# Antibody Fv substitutions against a Bacteroidota HPt domain-containing protein

Target, an HPt domain-containing protein from Bacteroidota: MIDRETFSMTYDNFDKEVVVEIIDIFIAEYADRMAAIKKAIDERNFDGLNKCSHSLKGVVANFYDDTTHHLARQLEMKGKEEVIDGAEEIFLDLKAAAGSLLEELKDLRVQYV

Starting Fv, numbered sequentially along each chain: VH: QVQLQQSGADLVRPGASVKLSCTASGFTIASNAIHWVKQRPEQGLEWIGRILQSKGDTKYAPKFQDKATLTADTSSNTAYLQLSSLTSEDTAVYYCGRNGNFSSWGQGTTLTVSS VL: DIVMTQSQKLMSTSVGDRVSITCKASQIVELLLAWYQQKPGQSPKPLIYLKSKRFTGVPDRFTGSGSGTDFTLTINNVQSDDLADYFCLQGFGLPLTFGAGTKLELK

Here is the predicted structure of the unmutated complex.
Amino acid sequence: MIDRETFSMTYDNFDKEVVVEIIDIFIAEYADRMAAIKKAIDERNFDGLNKCSHSLKGVVANFYDDTTHHLARQLEMKGKEEVIDGAEEIFLDLKAAAGSLLEELKDLRVQYV
Amino acid sequence: QVQLQQSGADLVRPGASVKLSCTASGFTIASNAIHWVKQRPEQGLEWIGRILQSKGDTKYAPKFQDKATLTADTSSNTAYLQLSSLTSEDTAVYYCGRNGNFSSWGQGTTLTVSS
Amino acid sequence: DIVMTQSQKLMSTSVGDRVSITCKASQIVELLLAWYQQKPGQSPKPLIYLKSKRFTGVPDRFTGSGSGTDFTLTINNVQSDDLADYFCLQGFGLPLTFGAGTKLELK
Repeated sequence: MIDRETFSMTYDNFDKEVVVEIIDIFIAEYADRMAAIKKAIDERNFDGLNKCSHSLKGVVANFYDDTTHHLARQLEMKGKEEVIDGAEEIFLDLKAAAGSLLEELKDLRVQYV
Repeated sequence: QVQLQQSGADLVRPGASVKLSCTASGFTIASNAIHWVKQRPEQGLEWIGRILQSKGDTKYAPKFQDKATLTADTSSNTAYLQLSSLTSEDTAVYYCGRNGNFSSWGQGTTLTVSS
Repeated sequence: DIVMTQSQKLMSTSVGDRVSITCKASQIVELLLAWYQQKPGQSPKPLIYLKSKRFTGVPDRFTGSGSGTDFTLTINNVQSDDLADYFCLQGFGLPLTFGAGTKLELK
């Protein structure tokens, strides 16, 4: 869930077309990001899981969504600690949260066109 | 066309205050943030702060919190940077910029603080 | 504060070369990374925003790339007009912070 007040305070300070571009970049990358994390879990690629989850955590911080950020951090730690137990369950929660983030960003996008 | 026009060079004595101006054309400062940046030879660019008048939102870098005051006059489409208690460390070129992506820059105002 | 590091202060090149200028952030910046060109006595000129998008009027021989904390401005087919200082800027965290710059000069 995006903190919409903080989002607005940050992004009303940018050219509107730039905010639209930031949102569109996330929309375009979403499927590949989810697939890369899932692939890393399935293959027990702990370095890949750590790096992909760390990257998503950073991107999601740009959008002020604490729920999605926390889930990405949990998978990052799973990769760092080389622990696969529970990773699939966290990923399902992450996919749901990040999907909601995606829909919230599409809604916010309208305010910057 | 988008343009930011800054006030001319100024020479002031230590301890004084100065108010630098930045007038926008091609966009309104009511709905666009004006950022301010200090540039010294050898020390690069330092962000001072920003003002977004439509939100009543003014932010300062901690280093400039007690040095700088940002204001805006939407009727003249002009933003102001006031610097107080001037010292030789305030000798610099000061730029204004449009929004956080600095899509436009003013031409700069040279401020010299000399005893 | 997010520290932006441009490890090369001075780079020598020849007309027609390909040059890469790097910028590293102390924290993940991801998208809000921009590049500016500055010539002596002039204000900075916008080049790249969102790490890889060119501002209007910027020639396509200027390209930006990178992700996370590591960013690169590449100038293909360097021309004498490209001899200038180049700065990165992160727009993600307050205070906004600039790299110290990389001066590009002729060999």

Every structure and binding outcome here is a computed prediction, not a measurement.

## CDR-H2 and CDR-L3

VH Leu52→Ile sends computed binding sharply down from the starting design. Leucine rests against target Asp12, and isoleucine also reaches Asn13. However, VH Arg50 loses target Asn13, VH Arg98 loses its salt bridge to target Asp15, and VH Asn101 releases that aspartate's backbone. Branching nearer the main chain may shift the neighboring loops in this setting. The starting design remains the current lead.

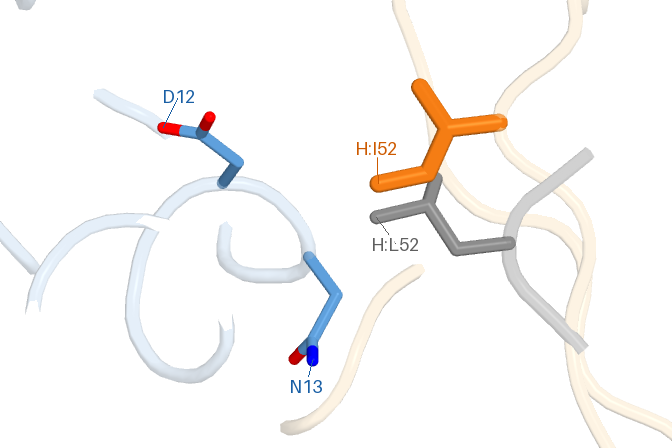
VH Leu52→Ile beside target Asp12 and Asn13, with the old side chain gray, the new one orange and target residues blue. Each close-up shows one of several predicted models, with close polar atoms joined by dashes; the discussion ignores those that don't recur across predictions.

VL Phe92→Met is expected to enhance affinity, and this variant becomes the current lead. Phenylalanine lies against target Ala61 and Asn62; methionine meets Asn62 and Tyr64, hydrogen-bonding to the tyrosine through its backbone. The backbones of VL Val29 and Leu31 also gain bonds to target Asn62. Replacing a rigid ring with a flexible chain plausibly lets both loops settle closer.

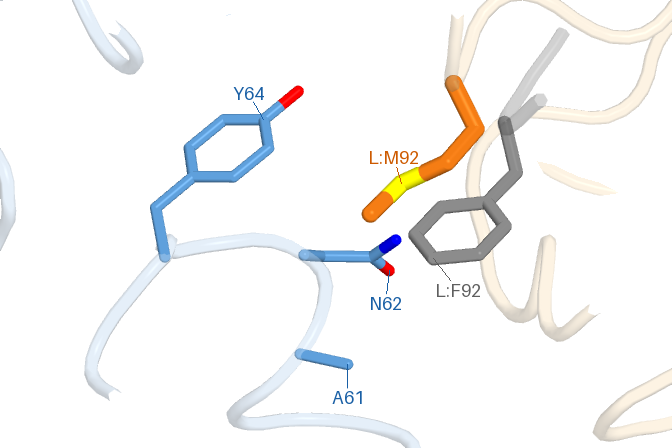
VL Phe92→Met with target Ala61, Asn62 and Tyr64.

## The target's Asp12–Asp15 stretch and the VL contacts beside it

With VH Ala33→Asn, His35→Thr and Asn99→Arg, computed binding drops steeply. VH Asn33 adds hydrogen bonds to target Asp12 and Asn13, and VH Arg99 replaces a hydrogen bond to target Asp15 with a salt bridge. But VH Thr35 has no stable partner, and VH Arg50, Leu52 and Asp57 all lose contacts. The larger side chains may gain their bonds by displacing CDR-H2.

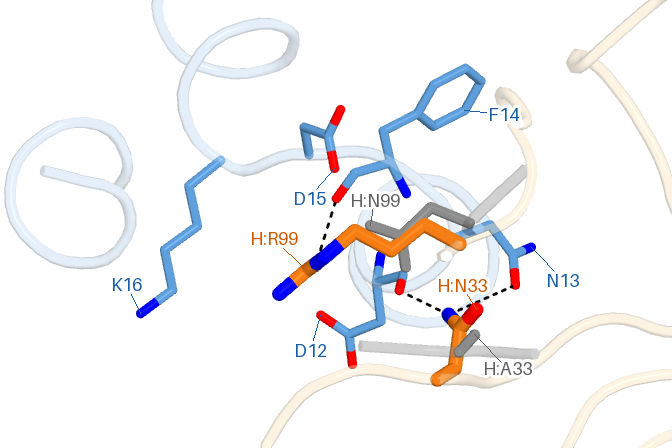
VH Asn99→Arg and Ala33→Asn along target Asp12 to Lys16.

Combining VH Leu52→Glu, VH Asn99→Ser and VL Tyr49→Phe is expected to reduce affinity greatly. Glutamate abandons leucine's contact with target Asp12, probably through charge repulsion. Phenylalanine keeps target Val18 but, lacking a hydroxyl, loses the hydrogen bond to Glu21. Serine preserves the bond to target Asp15, so it looks the least disruptive, though its effect is not isolated.

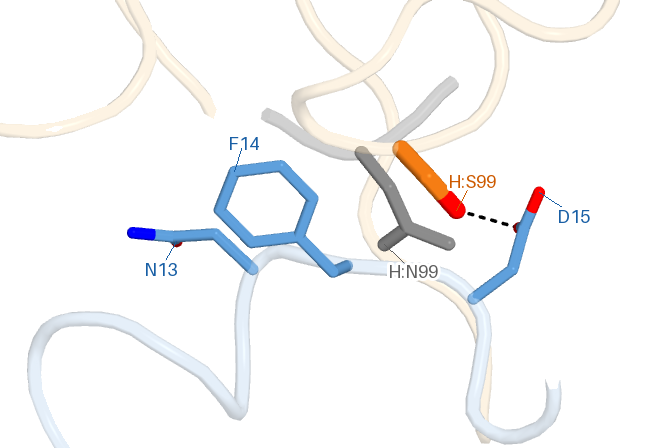
VH Asn99→Ser beside target Asn13, Phe14 and Asp15.

For VL Glu30→Gln, Leu31→Asp and Tyr49→Arg, computed binding goes down. Glutamine trades target Val59 for Asn62, to which aspartate adds a hydrogen bond, but VL Val29 and Met92 lose their hold on that residue. Arginine gives up target Val18 and forms a salt bridge to Glu21 as VL Lys53 loses its own. The new polar contacts seem mostly to replace existing ones.

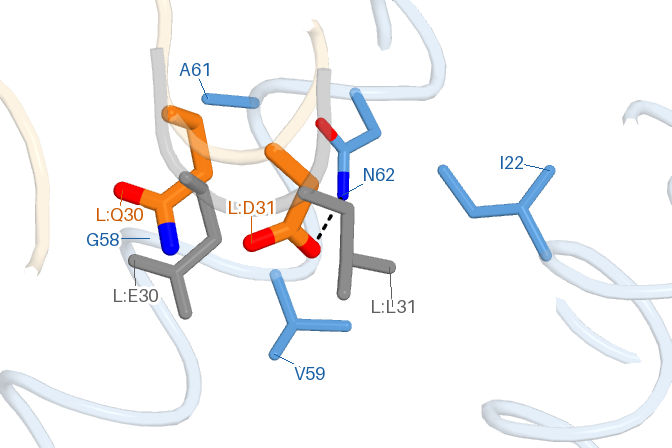
VL Glu30→Gln and Leu31→Asp near target Ile22, Gly58, Val59 and Asn62.

Pairing VH Asn99→Lys with VL Met92→Ser is expected to reduce affinity severely. The complex cannot be modeled reliably, so no new contacts explain the result. Lysine may be too long for asparagine's place by target Phe14 and Asp15, and serine too short to cover Asn62 and Tyr64 as methionine does.

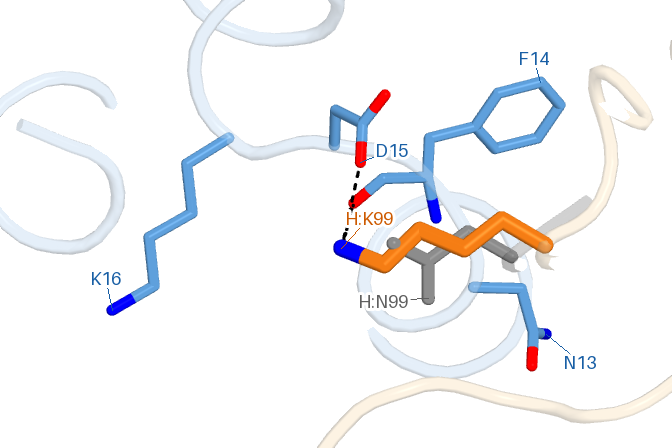
VH Asn99→Lys with target Asn13 to Lys16.

VH Leu52→Phe, VL Leu32→Gln and VL Tyr49→Phe together bring computed binding down. VH Phe52 extends its contact from target Asp12 to Asn13. VL Gln32, however, retains only target Phe14, where leucine also touches Tyr11 and Asn62, and VL Phe49 again loses target Glu21. The CDR-L1 backbone bonds to target Asn62 disappear too, suggesting that the nonpolar leucine helps seat this loop.

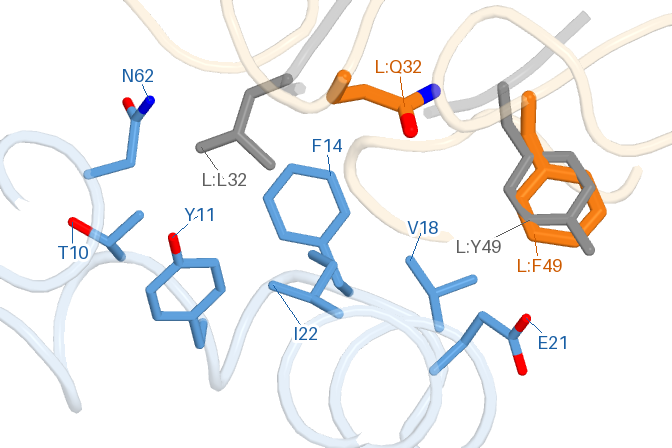
VL Leu32→Gln and Tyr49→Phe among target Tyr11, Phe14, Val18, Glu21 and Asn62.

In the variant with VH Asn101→Glu, VL Leu31→Asp and VL Leu32→Met, computed binding falls far below the current lead. Glutamate reaches target Val18 but puts a negative charge beside Asp15, whose side chain accepted a hydrogen bond from asparagine. VL Asp31 bonds to target Asn62 through its side chain instead of its backbone, and VL Met32 loses target Tyr11 and Asn62. Repulsion and looser packing may both contribute.

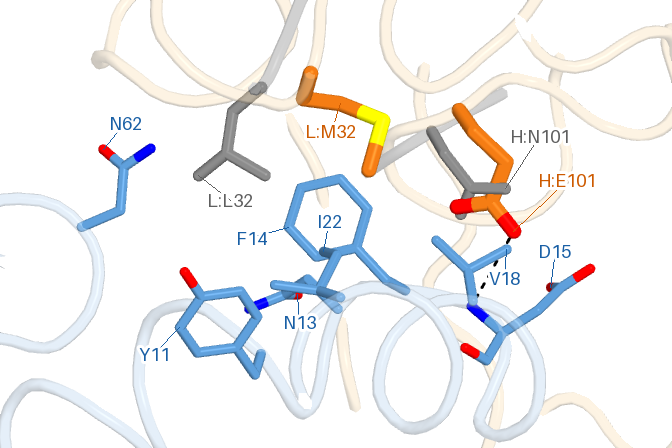
VH Asn101→Glu and VL Leu32→Met near target Tyr11, Phe14, Asp15, Val18 and Asn62.

With VH Gly100→Ala and Asn101→Thr, computed binding goes up, and both substitutions join the current lead. Alanine keeps glycine's backbone bond to target Asn13 and adds a methyl group against Asn13 and Phe14. Threonine releases the backbone of target Asp15 but still bonds to its side chain and now touches Val18. VH His35 gains a bond to the target Asn13 backbone. Small nonpolar additions appear to fill spare room, outweighing contacts lost by VH Arg50 and Asp57.

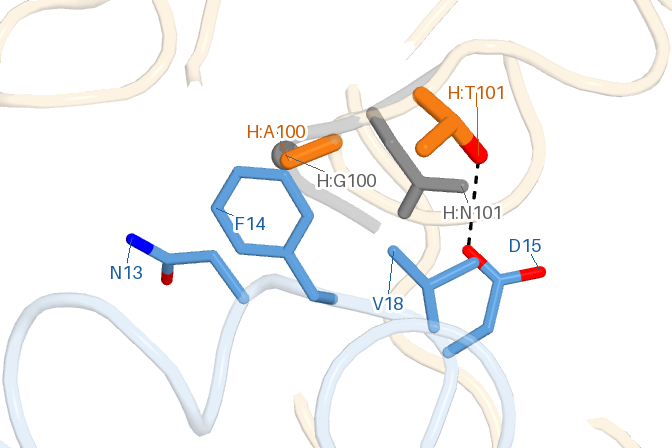
VH Asn101→Thr and Gly100→Ala with target Asn13, Phe14, Asp15 and Val18.

VH Leu52→Ile, VH Asn99→Ser and VL Glu30→Asp are jointly expected to enhance affinity, and all are carried forward. Isoleucine stays against target Asp12. Serine bonds to both the side chain and backbone of target Asp15, while VH Thr101 lets go of it. The shorter VL Asp30 keeps target Gly58 and Val59 but leaves Asn62, and VL Lys53 gains target Ile25. Both VH substitutions appeared in earlier losing variants, so their value may depend on their neighbors, including the altered CDR-H3.

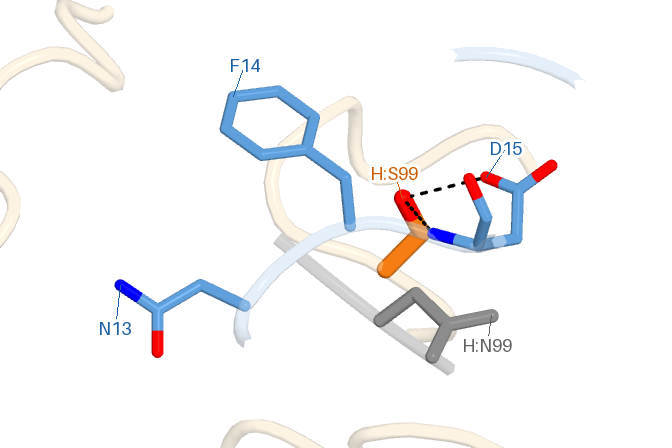
VH Asn99→Ser facing target Asn13, Phe14 and Asp15.

## CDR-H3 and the VL loops

VH Thr101→Trp with VL Asp30→Asn drives computed binding sharply down. Tryptophan touches target Phe14 and Val18, just as threonine does, and asparagine exchanges target Val59 for a bond to the Gly58 backbone. Meanwhile VL Leu32 loses target Phe14, and VL Leu31 its bond to target Asn62. The bulky indole may crowd CDR-L1 away.

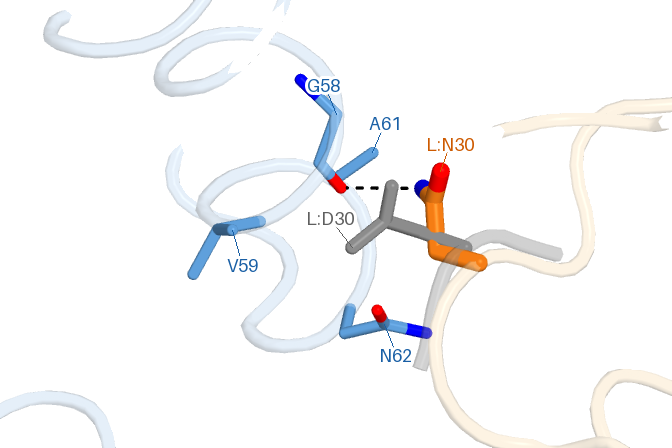
VL Asp30→Asn beside target Gly58, Val59, Ala61 and Asn62.

Introducing VH Ser99→His and VL Leu50→Tyr is expected to reduce affinity by a wide margin. No dependable binding geometry emerges, leaving the cause uncertain. In the current lead, serine bonds to target Asp15 and leucine sits against Glu21 and Ile22; either site may lack room for a ring.

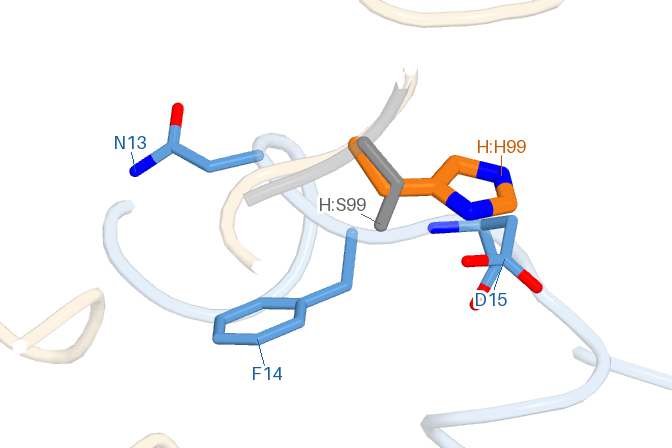
VH Ser99→His, overlaid on the current lead's pose, with target Asn13, Phe14 and Asp15.

After VL Asp30→Gln, Lys53→Leu and Gly91→Arg, computed binding goes down heavily. The variant's placement is too uncertain to assign contacts. Leucine cannot keep lysine's salt bridge to target Glu21, and arginine may not fit where glycine only grazes target Thr10 and Phe14.

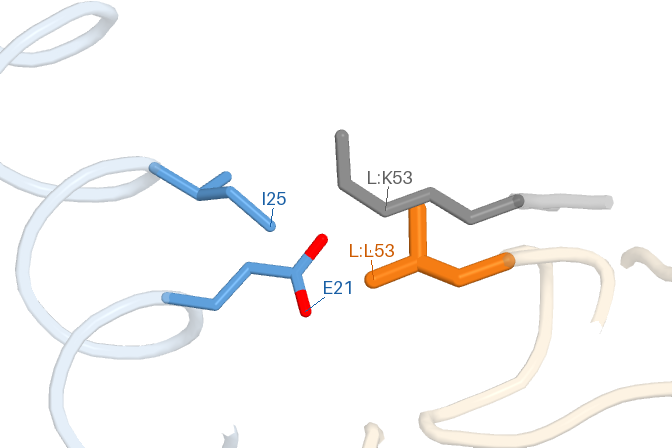
VL Lys53→Leu with target Glu21 and Ile25.

## CDR-L3 and the surroundings of target Phe14

VH Thr101→Asp plus VL Met92→Arg is expected to reduce affinity. Aspartate keeps target Phe14 but loses threonine's contact with Val18. Arginine bonds to target Tyr64 and the Ala61 backbone, yet methionine's contact with Asn62 vanishes, along with the CDR-L1 backbone bonds to it. At target Asp15, VH Arg98 gains a salt bridge while VH Ser99 loses a hydrogen bond. The new polar links apparently do not repay these losses.

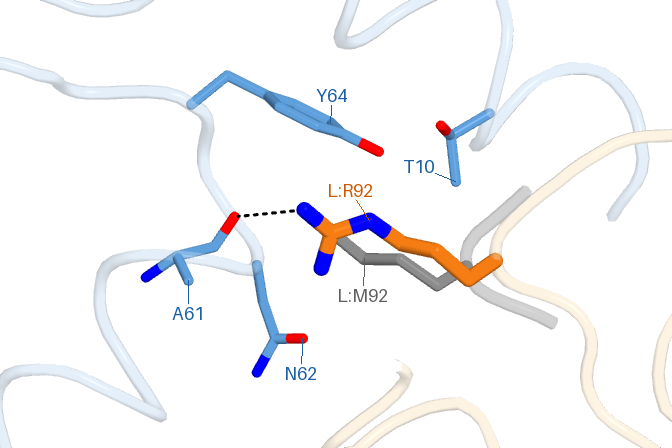
VL Met92→Arg among target Thr10, Ala61, Asn62 and Tyr64.

VH Gln53→Leu, VL Lys51→Arg and VL Gly91→Ala leave computed binding about level, so the current lead stands. The first two positions have no lasting target contact before or after. Alanine firms up glycine's faint contact with target Phe14. Gains elsewhere, such as a salt bridge from VH Arg98 to target Asp15, may offset the bond VH Ser99 loses there.

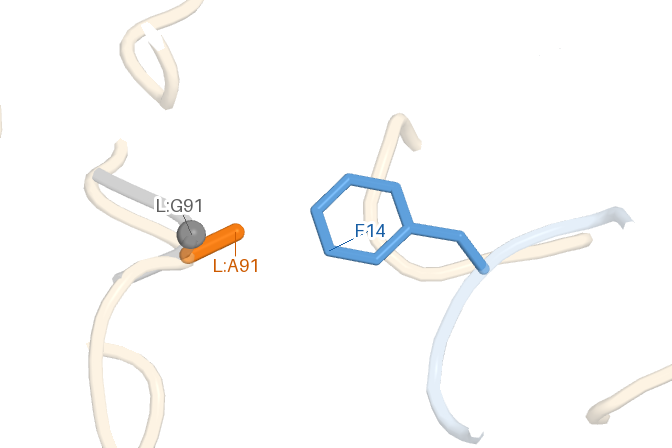
VL Gly91→Ala next to target Phe14.

With VH Ala100→Leu, VL Leu31→Phe and VL Gly91→Tyr, computed binding plunges. There is no trustworthy model of the complex to explain why. VH Ala100 and VL Gly91 both border target Phe14, and VL Leu31 lies against target Ile22 and Ile25, so enlarging them together may overfill the interface.

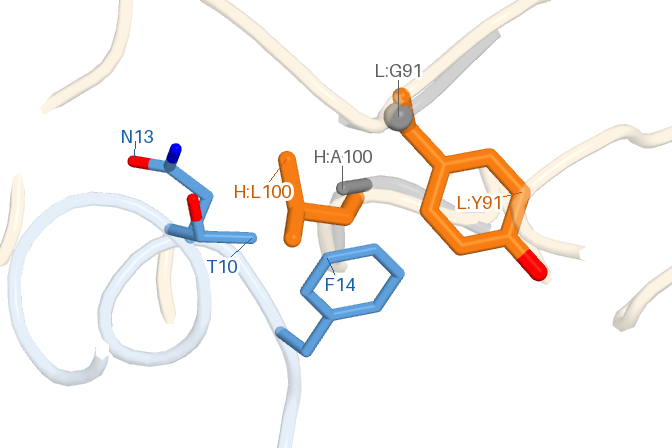
VH Ala100→Leu and VL Gly91→Tyr, overlaid on the current lead's pose, with target Thr10, Asn13 and Phe14.

## The whole interface

The best design carries VH Leu52→Ile, Asn99→Ser, Gly100→Ala and Asn101→Thr, with VL Glu30→Asp and Phe92→Met. Its computed binding is far above that of the starting design, and its interface is modeled with confidence.

Final sequence: VH: QVQLQQSGADLVRPGASVKLSCTASGFTIASNAIHWVKQRPEQGLEWIGRIIQSKGDTKYAPKFQDKATLTADTSSNTAYLQLSSLTSEDTAVYYCGRSATFSSWGQGTTLTVSS VL: DIVMTQSQKLMSTSVGDRVSITCKASQIVDLLLAWYQQKPGQSPKPLIYLKSKRFTGVPDRFTGSGSGTDFTLTINNVQSDDLADYFCLQGMGLPLTFGAGTKLELK

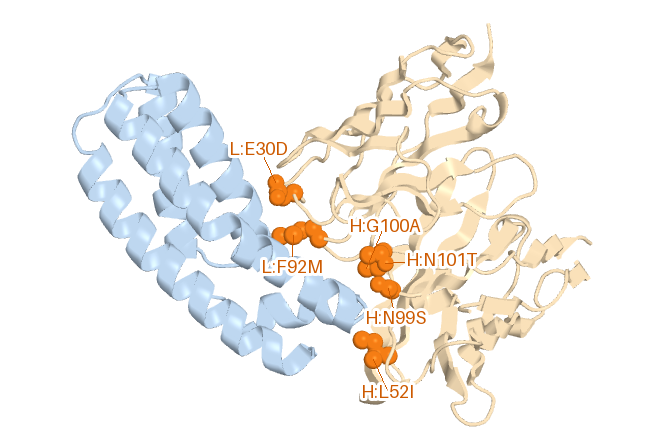
The final complex, with the target pale blue, the binder pale orange and side chains that differ from the start as orange spheres.

The predictions favor compact, uncharged CDR-H3 residues against target Asn13, Phe14, Asp15 and Val18: a small hydrogen-bond donor at VH 99, alanine at VH 100 and threonine at VH 101. These arrived in combinations, so their individual contributions are unresolved. Target Asp12 is met by an aliphatic residue at VH 52, where isoleucine's value appears to depend on context, and by the positive charge of VH Lys55.

On the VL side, the predictions favor flexible, nonpolar Met92 against target Asn62 and Tyr64, the only substitution to improve computed binding alone. They also favor keeping VL Leu31 and Leu32 for nonpolar contact, the CDR-L1 backbone bonds to target Asn62, and VL Tyr49 and Lys53 as partners for target Glu21.

Judging mostly from combined substitutions, the things to avoid are large side chains at VH 99 to 101 or VL 91, added acids facing target Asp12 or Asp15, and new polar contacts that displace existing ones.